A binder for this site on the dynein light chain of Cyclophyllidea faces a mixed surface. One target helix presents acidic side chains directly beside aliphatic ones, and a neighbouring loop exposes both hydrophobic side chains and backbone hydrogen-bonding groups. The problem is to cover the nonpolar parts while accommodating the polar ones.

The target sequence is: MKMASRYNRGRHSGKVYDITISIADMSKKMQDFIIEQVVECLNKGWHPKKMCRFIRERCNEKYGPSWDCFVSREYYGSFAYVPRHLIGFELNGLSFLIFKGT

The starting binder, a 120-residue nanobody, is: QVQLQESGGGLVQAGGSLRLSCAASGSIGRIIQRGWYRQAPGKQRELLASIFISGSTDYADSVKDRFTISRDNAKNTVYLQINSLKPEDTAVYYCNSIAFTSSGSLRNYWGQGTQVTVSS

All structures and outcomes here are computed, and none has been confirmed by experiment. Numbering is sequential along each chain, not by an antibody scheme, and residues are the binder's unless assigned to the target.

At the start, CDR1 and CDR2 lie against the target helix, while CDR3 reaches both helix and loop. Each trial modifies the incumbent, the best design so far.

Trial 1 makes N108V in CDR3, where the asparagine only grazes target Y17. The predicted outlook for binding is negative. Valine does rest against target Y17, so that contact alone is not enough, and the position may prefer a polar side chain.

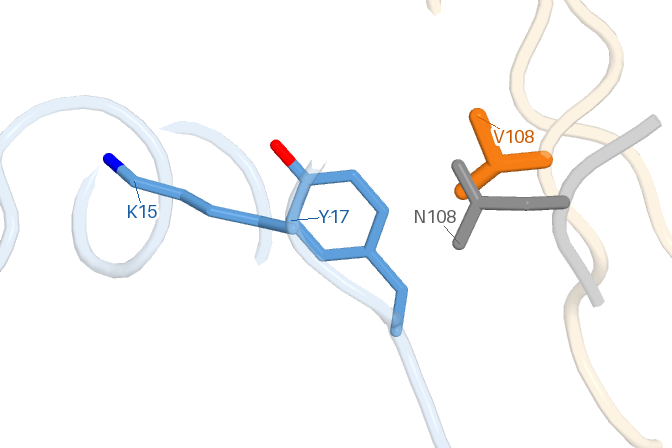
N108V near target K15 and Y17, with the old side chain gray, the new one orange and target residues blue. These views use one predicted model apiece and draw its polar contacts as dashes; the text goes by what most predictions agree on, which may be fewer bonds.

Trial 2 combines R30Y/F100Y/L106E. R30 in CDR1 forms a salt bridge with target D32. In CDR3, F100 lies on target I21 and I35, and L106 meets target I19 through both side chain and backbone. The computed outcome is a large loss, with no reliable pose. Removing an ion pair and putting charge on a hydrophobic patch are plausible causes, but cannot be separated.

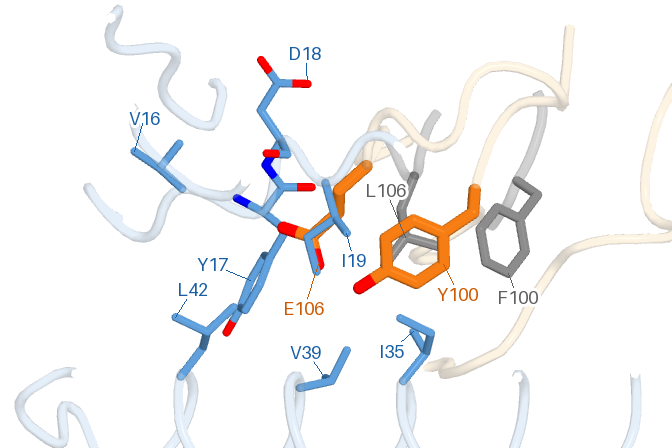
F100Y and L106E laid onto the earlier pose, near target I19, I35 and V39.

Trial 3 makes S54G in CDR2, at a serine that hydrogen bonds to target E36 through both backbone and side chain. Modelled with the target, the variant seems a far weaker binder, and its placement is uncertain. Glycine lacks the hydroxyl and loosens the backbone, which probably undoes the grip on this carboxylate.

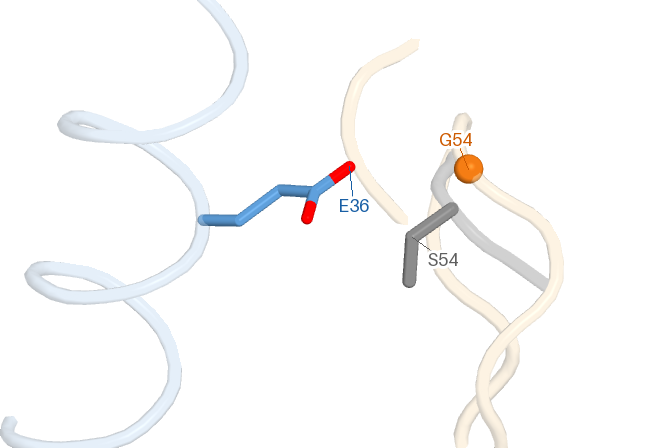
S54G beside target E36.

Trial 4 makes S56R, at a CDR2 serine on the fringe of target E36. Introducing it brings a predicted improvement in binding, and it is carried forward. Arginine forms salt bridges with target E36 and E40. These apparently outweigh its proximity to target R58, a new approach of D58 to the like-charged target E40, and the loss of F52's contact with target V39.

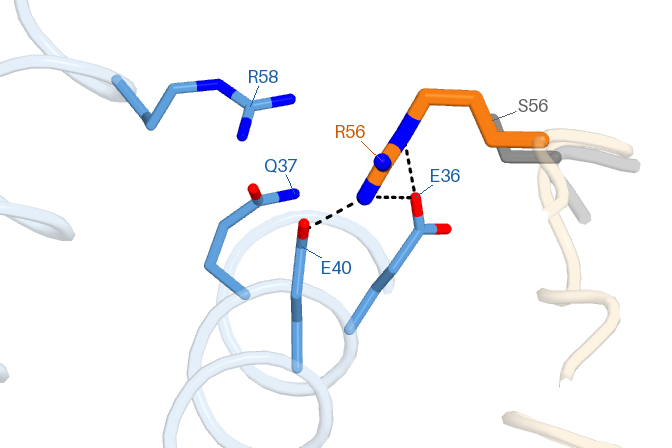
S56R among target E36, Q37, E40 and R58.

Trial 5 combines I53V/R56S/N108D. I53 in CDR2 rests on target D32 and E36, R56 holds its salt bridges, and N108 now lies against target G14. Relative to the incumbent, the variant is expected to bind worse. V53 and S56 only brush target E36, while D108 meets target Y17. Reversing the previous gain probably contributes, leaving the other substitutions' effects unresolved.

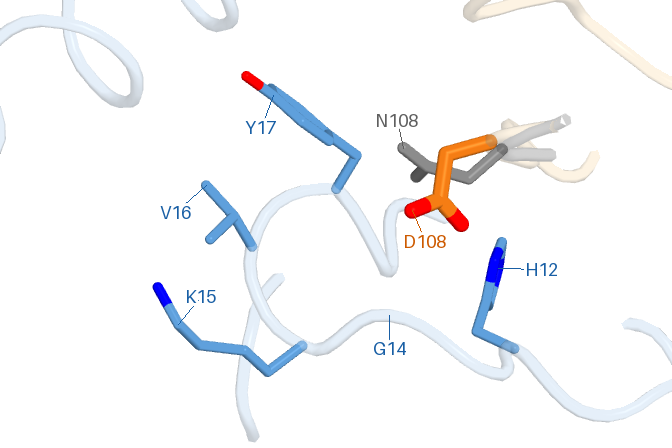
N108D beside target G14, K15, V16 and Y17.

Trial 6 makes F52D/I53P/L106G. In CDR2, F52 covers target E36 and E40, and I53 covers target D32 and E36, while L106 touches target I19 and I35. Predicted binding deteriorates sharply, and no dependable pose emerges. Much hydrophobic surface is removed and a carboxylate is added near target acids, either of which could be responsible.

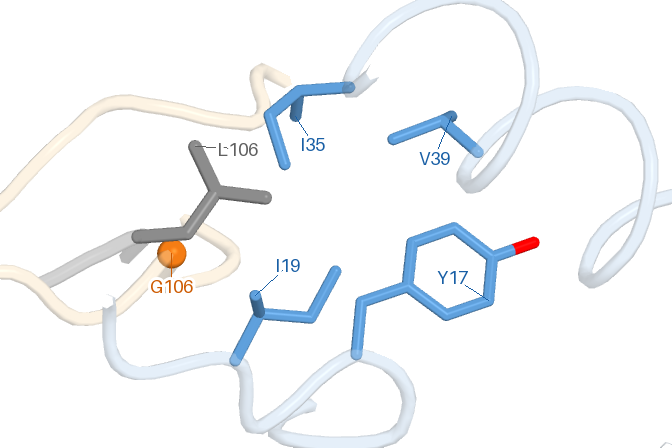
L106G laid onto the earlier pose, near target Y17, I19, I35 and V39.

Trial 7 makes I53L/F100Y/N108Y, replacing residues that touch, respectively, target D32 and E36, target I21 and I35, and target G14. The modelled outlook is unfavorable. The pose shifts, with L53 losing target E36 and Y100 losing target I21. Y108 lies on target V16 and pairs its backbone with target G14, while L106 changes backbone partner from target I19 to Y17. The new hydrogen bonds seem not to repay the disturbed packing.

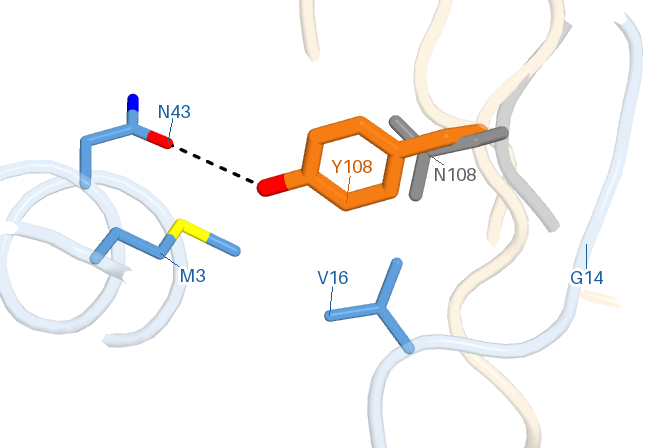
N108Y near target G14 and V16, with the old binder laid onto the new pose.

Trial 8 tests F52V alone, replacing the ring that lies across target E36 and E40. The predicted result for engagement of the target is a large loss, and the binder cannot be placed with confidence. Glutamates have nonpolar methylene groups behind their charges, and valine is probably too short to cover them as phenylalanine does.

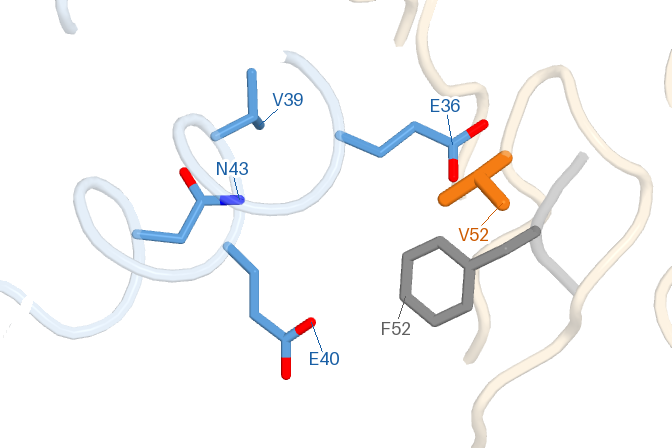
F52V facing target E36, V39, E40 and N43.

Trial 9 makes I53D, at the isoleucine resting on target D32 and E36. In the modelled complex, this appears a much weaker binder. Aspartate finds no lasting contact, and R30 stops packing against target D32, although F52 regains target V39. Repulsion from the two target carboxylates is a likely cause.

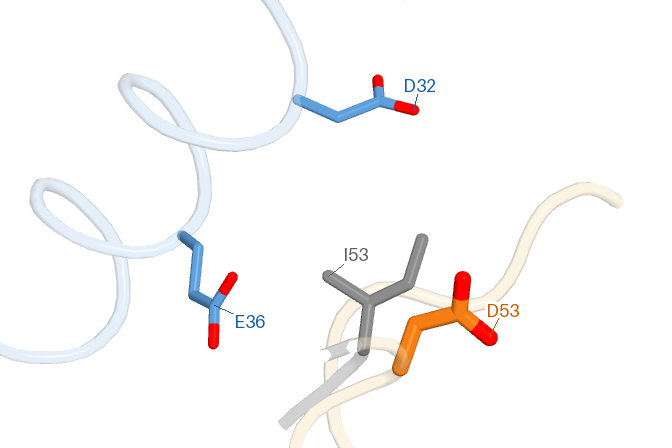
I53D beside target D32 and E36.

Trial 10 isolates N108D, at the asparagine touching target G14. The substitution yields a computed improvement in binding and joins S56R in the incumbent. D108 lies against target Y17, and framework W110 leaves target G14. Since valine also reaches that tyrosine, packing does not explain the gain. Attraction to nearby target K15 is possible, though no salt bridge appears.

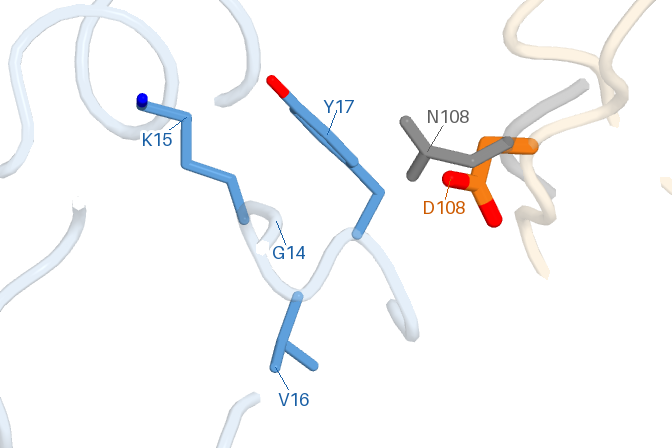
N108D alongside target G14, K15, V16 and Y17.

Trial 11 makes I53P, where isoleucine now packs against target D32 alone. Compared with the incumbent, it is predicted to bind far worse. Proline meets target E36 in a shifted pose that costs S54 its backbone hydrogen bond to that residue. I98 in CDR3 also leaves target V39, and D108 leaves target Y17. Proline's constrained backbone may reshape CDR2, with nothing here to compensate.

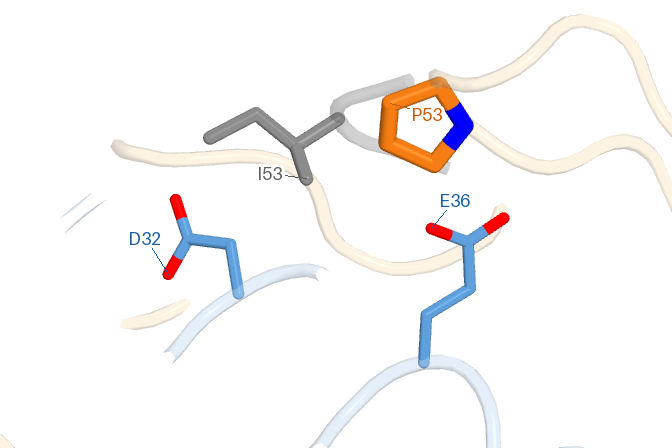
I53P beside target D32 and E36.

Trial 12 combines I32V/S105N/D108S. I32 in CDR1 nestles among target D32, I35, E36 and V39, S105 in CDR3 hydrogen bonds to target T20, and D108 touches target Y17. Modelled binding falls steeply. V32 keeps only target I35 and V39, N105 skims target I19 and T20, and S108 bonds to the backbone of target K15. Thinner helix packing, the lost bond and removal of the aspartate may all contribute.

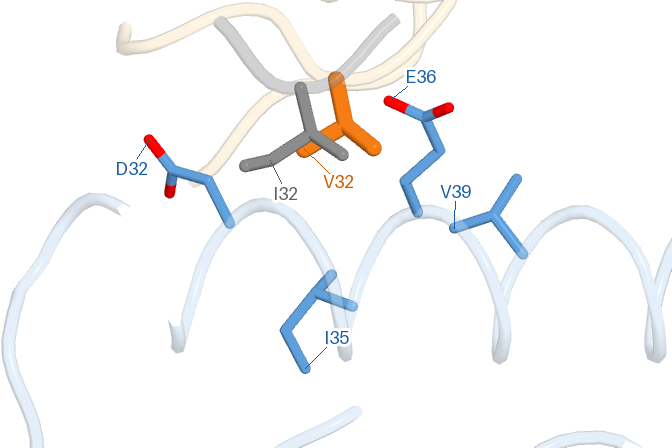
I32V among target D32, I35, E36 and V39.

Trial 13 makes I53S, again at the contact with target D32. The computed prospects for binding are poorer. Serine hydrogen bonds to target E36, while I98 loses target V39. An exposed hydrogen bond competes with water and may be worth less than the packing it replaces.

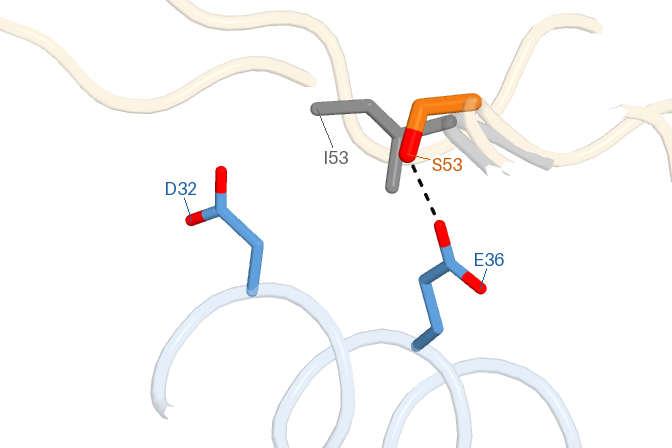
I53S beside target D32 and E36.

Trial 14 makes I32M/I53V/S54L. Both isoleucines touch target D32, I32 extends along the helix to target V39, and S54 hydrogen bonds to target E36. The predicted outcome is a severe loss, without a trustworthy pose. Removing the serine hydroxyl is a suspect, given S54G, but the other substitutions may share the blame.

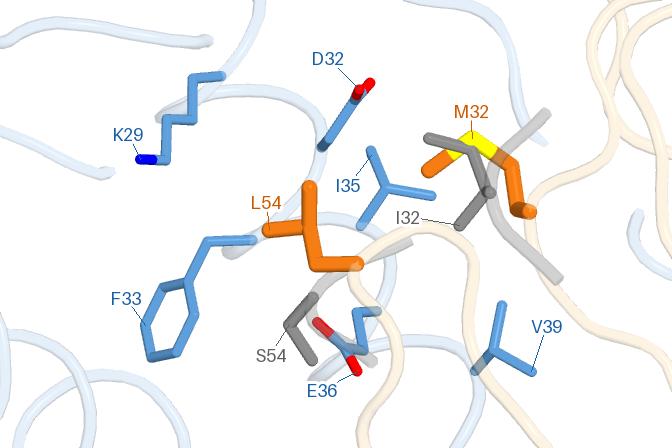
I32M and S54L near target D32, I35, E36 and V39.

Trial 15 repeats I53D, replacing the contact with target D32 in an incumbent that now carries D108. As modelled, the variant again seems a far weaker binder. The pose moves, and D53 scarcely reaches target E36, though F52 picks up target V39. The penalty exceeds serine's, consistent with charge repulsion adding to lost packing.

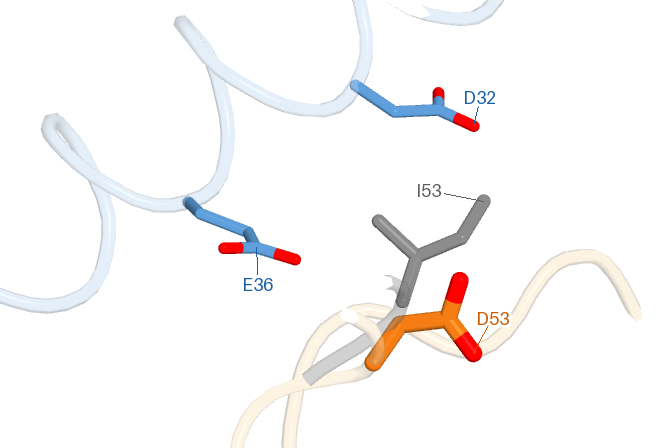
I53D with target D32 and E36.

Trial 16 combines I53P/D58F/S105I. I53 rests on target D32, D58 in CDR2 pairs with target K44 but sits near target E40, and S105 hydrogen bonds to target T20. Together the substitutions bring a predicted improvement in binding, and all are carried forward.

F58 packs against target N43 and K44, P53 grazes target E36, and I105 has no stable partner. In the shifted pose, R30 reaches target K28, framework Y37 meets target V16, and S50 in CDR2 hydrogen bonds to target N43. Target E36 loses its bond to the S54 backbone and its salt bridge with R56, and I98 leaves target Y17. Because I53P alone fares badly, its companions appear to compensate. Exchanging a partly repelled carboxylate for an aromatic ring is a plausible explanation, but no variant isolates D58F.

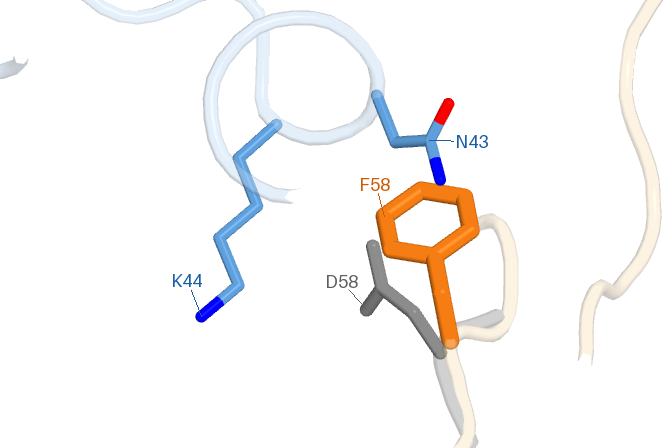
D58F near target N43 and K44, with the old binder laid onto the new pose.

Trial 17 makes R56T. The arginine now pairs with target E40 and lies against target R58, close to both that positive charge and target K44. Against the incumbent, the variant is expected to bind worse. Threonine makes no persistent contact, and S54 loses its remaining hydrogen bond to target E36. Arginine's reach and charge seem worth the nearby repulsion.

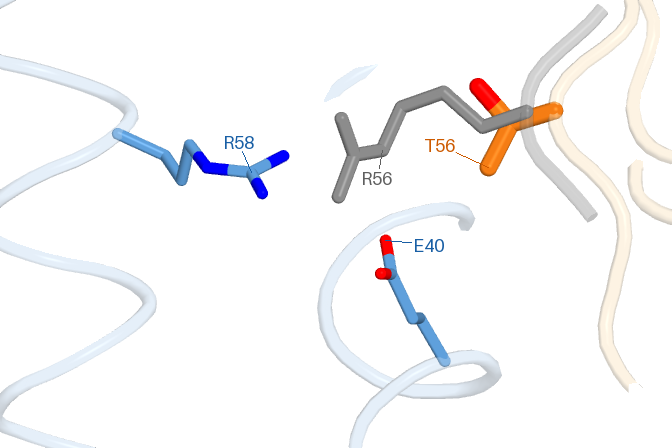
R56T beside target E40 and R58.

Trial 18 makes F52S/N96Y/F100A. F52 covers target E36, V39 and E40, N96 in CDR3 just reaches target V16, and F100 lies on target I21, D32 and I35. Computed binding declines greatly, leaving no credible pose. Removing both rings probably strips away central packing, while the tyrosine's effect remains unknown.

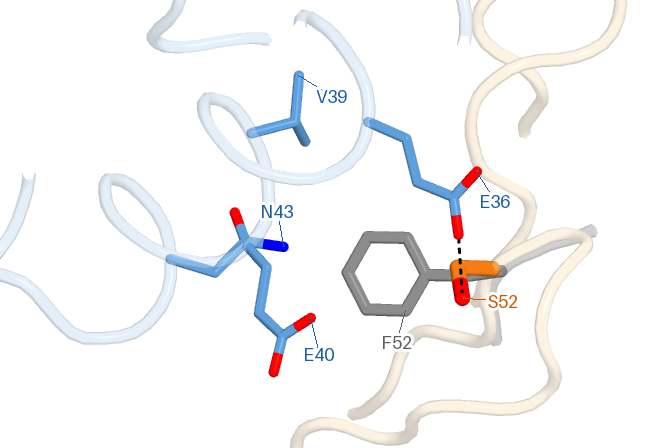
F52S facing target E36, V39, E40 and N43.

The best design overall comes from trial 16 and carries I53P/S56R/D58F/S105I/N108D. It is predicted to bind far better than the start, and its interface is modelled with confidence.

Its sequence is: QVQLQESGGGLVQAGGSLRLSCAASGSIGRIIQRGWYRQAPGKQRELLASIFPSGRTFYADSVKDRFTISRDNAKNTVYLQINSLKPEDTAVYYCNSIAFTSSGILRDYWGQGTQVTVSS

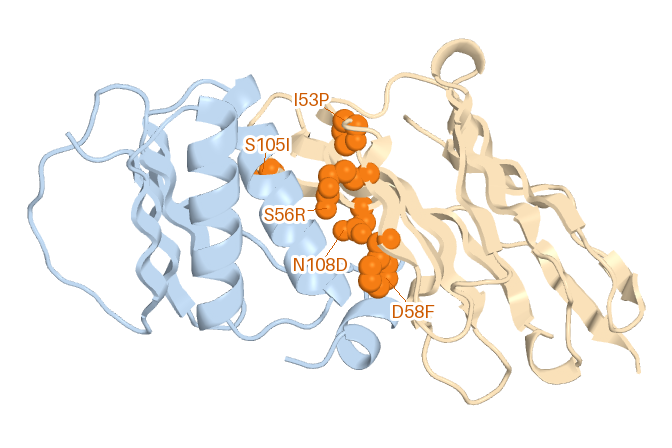
The whole final complex, with the target pale blue, the binder pale orange and side chains that differ from the start as orange spheres.

The predictions favor a binder that covers the target helix with large nonpolar side chains and meets its acids with polar partners. I32, F52 and F100 supply that cover from target D32 to E40, and L106 lies between target I19 and I35. Of these, only F52 is tested alone, and it appears to need its bulk. The favored polar partners are a serine at 54 for target E36 and an arginine at 56 for target E40, alongside the retained salt bridge from R30 to target D32.

At the margins, the predictions favor aspartate at 108, which finally lies against target K15 and V16 and hydrogen bonds to the latter's backbone. They also favor phenylalanine at 58 over target N43 and K44, at least in company with P53 and I105. Without that combination, isoleucine is the preferred residue at 53. They disfavor an acid at 53, valine at 108, shorter side chains at 52, 54 or 56, and trading established packing for new hydrogen bonds.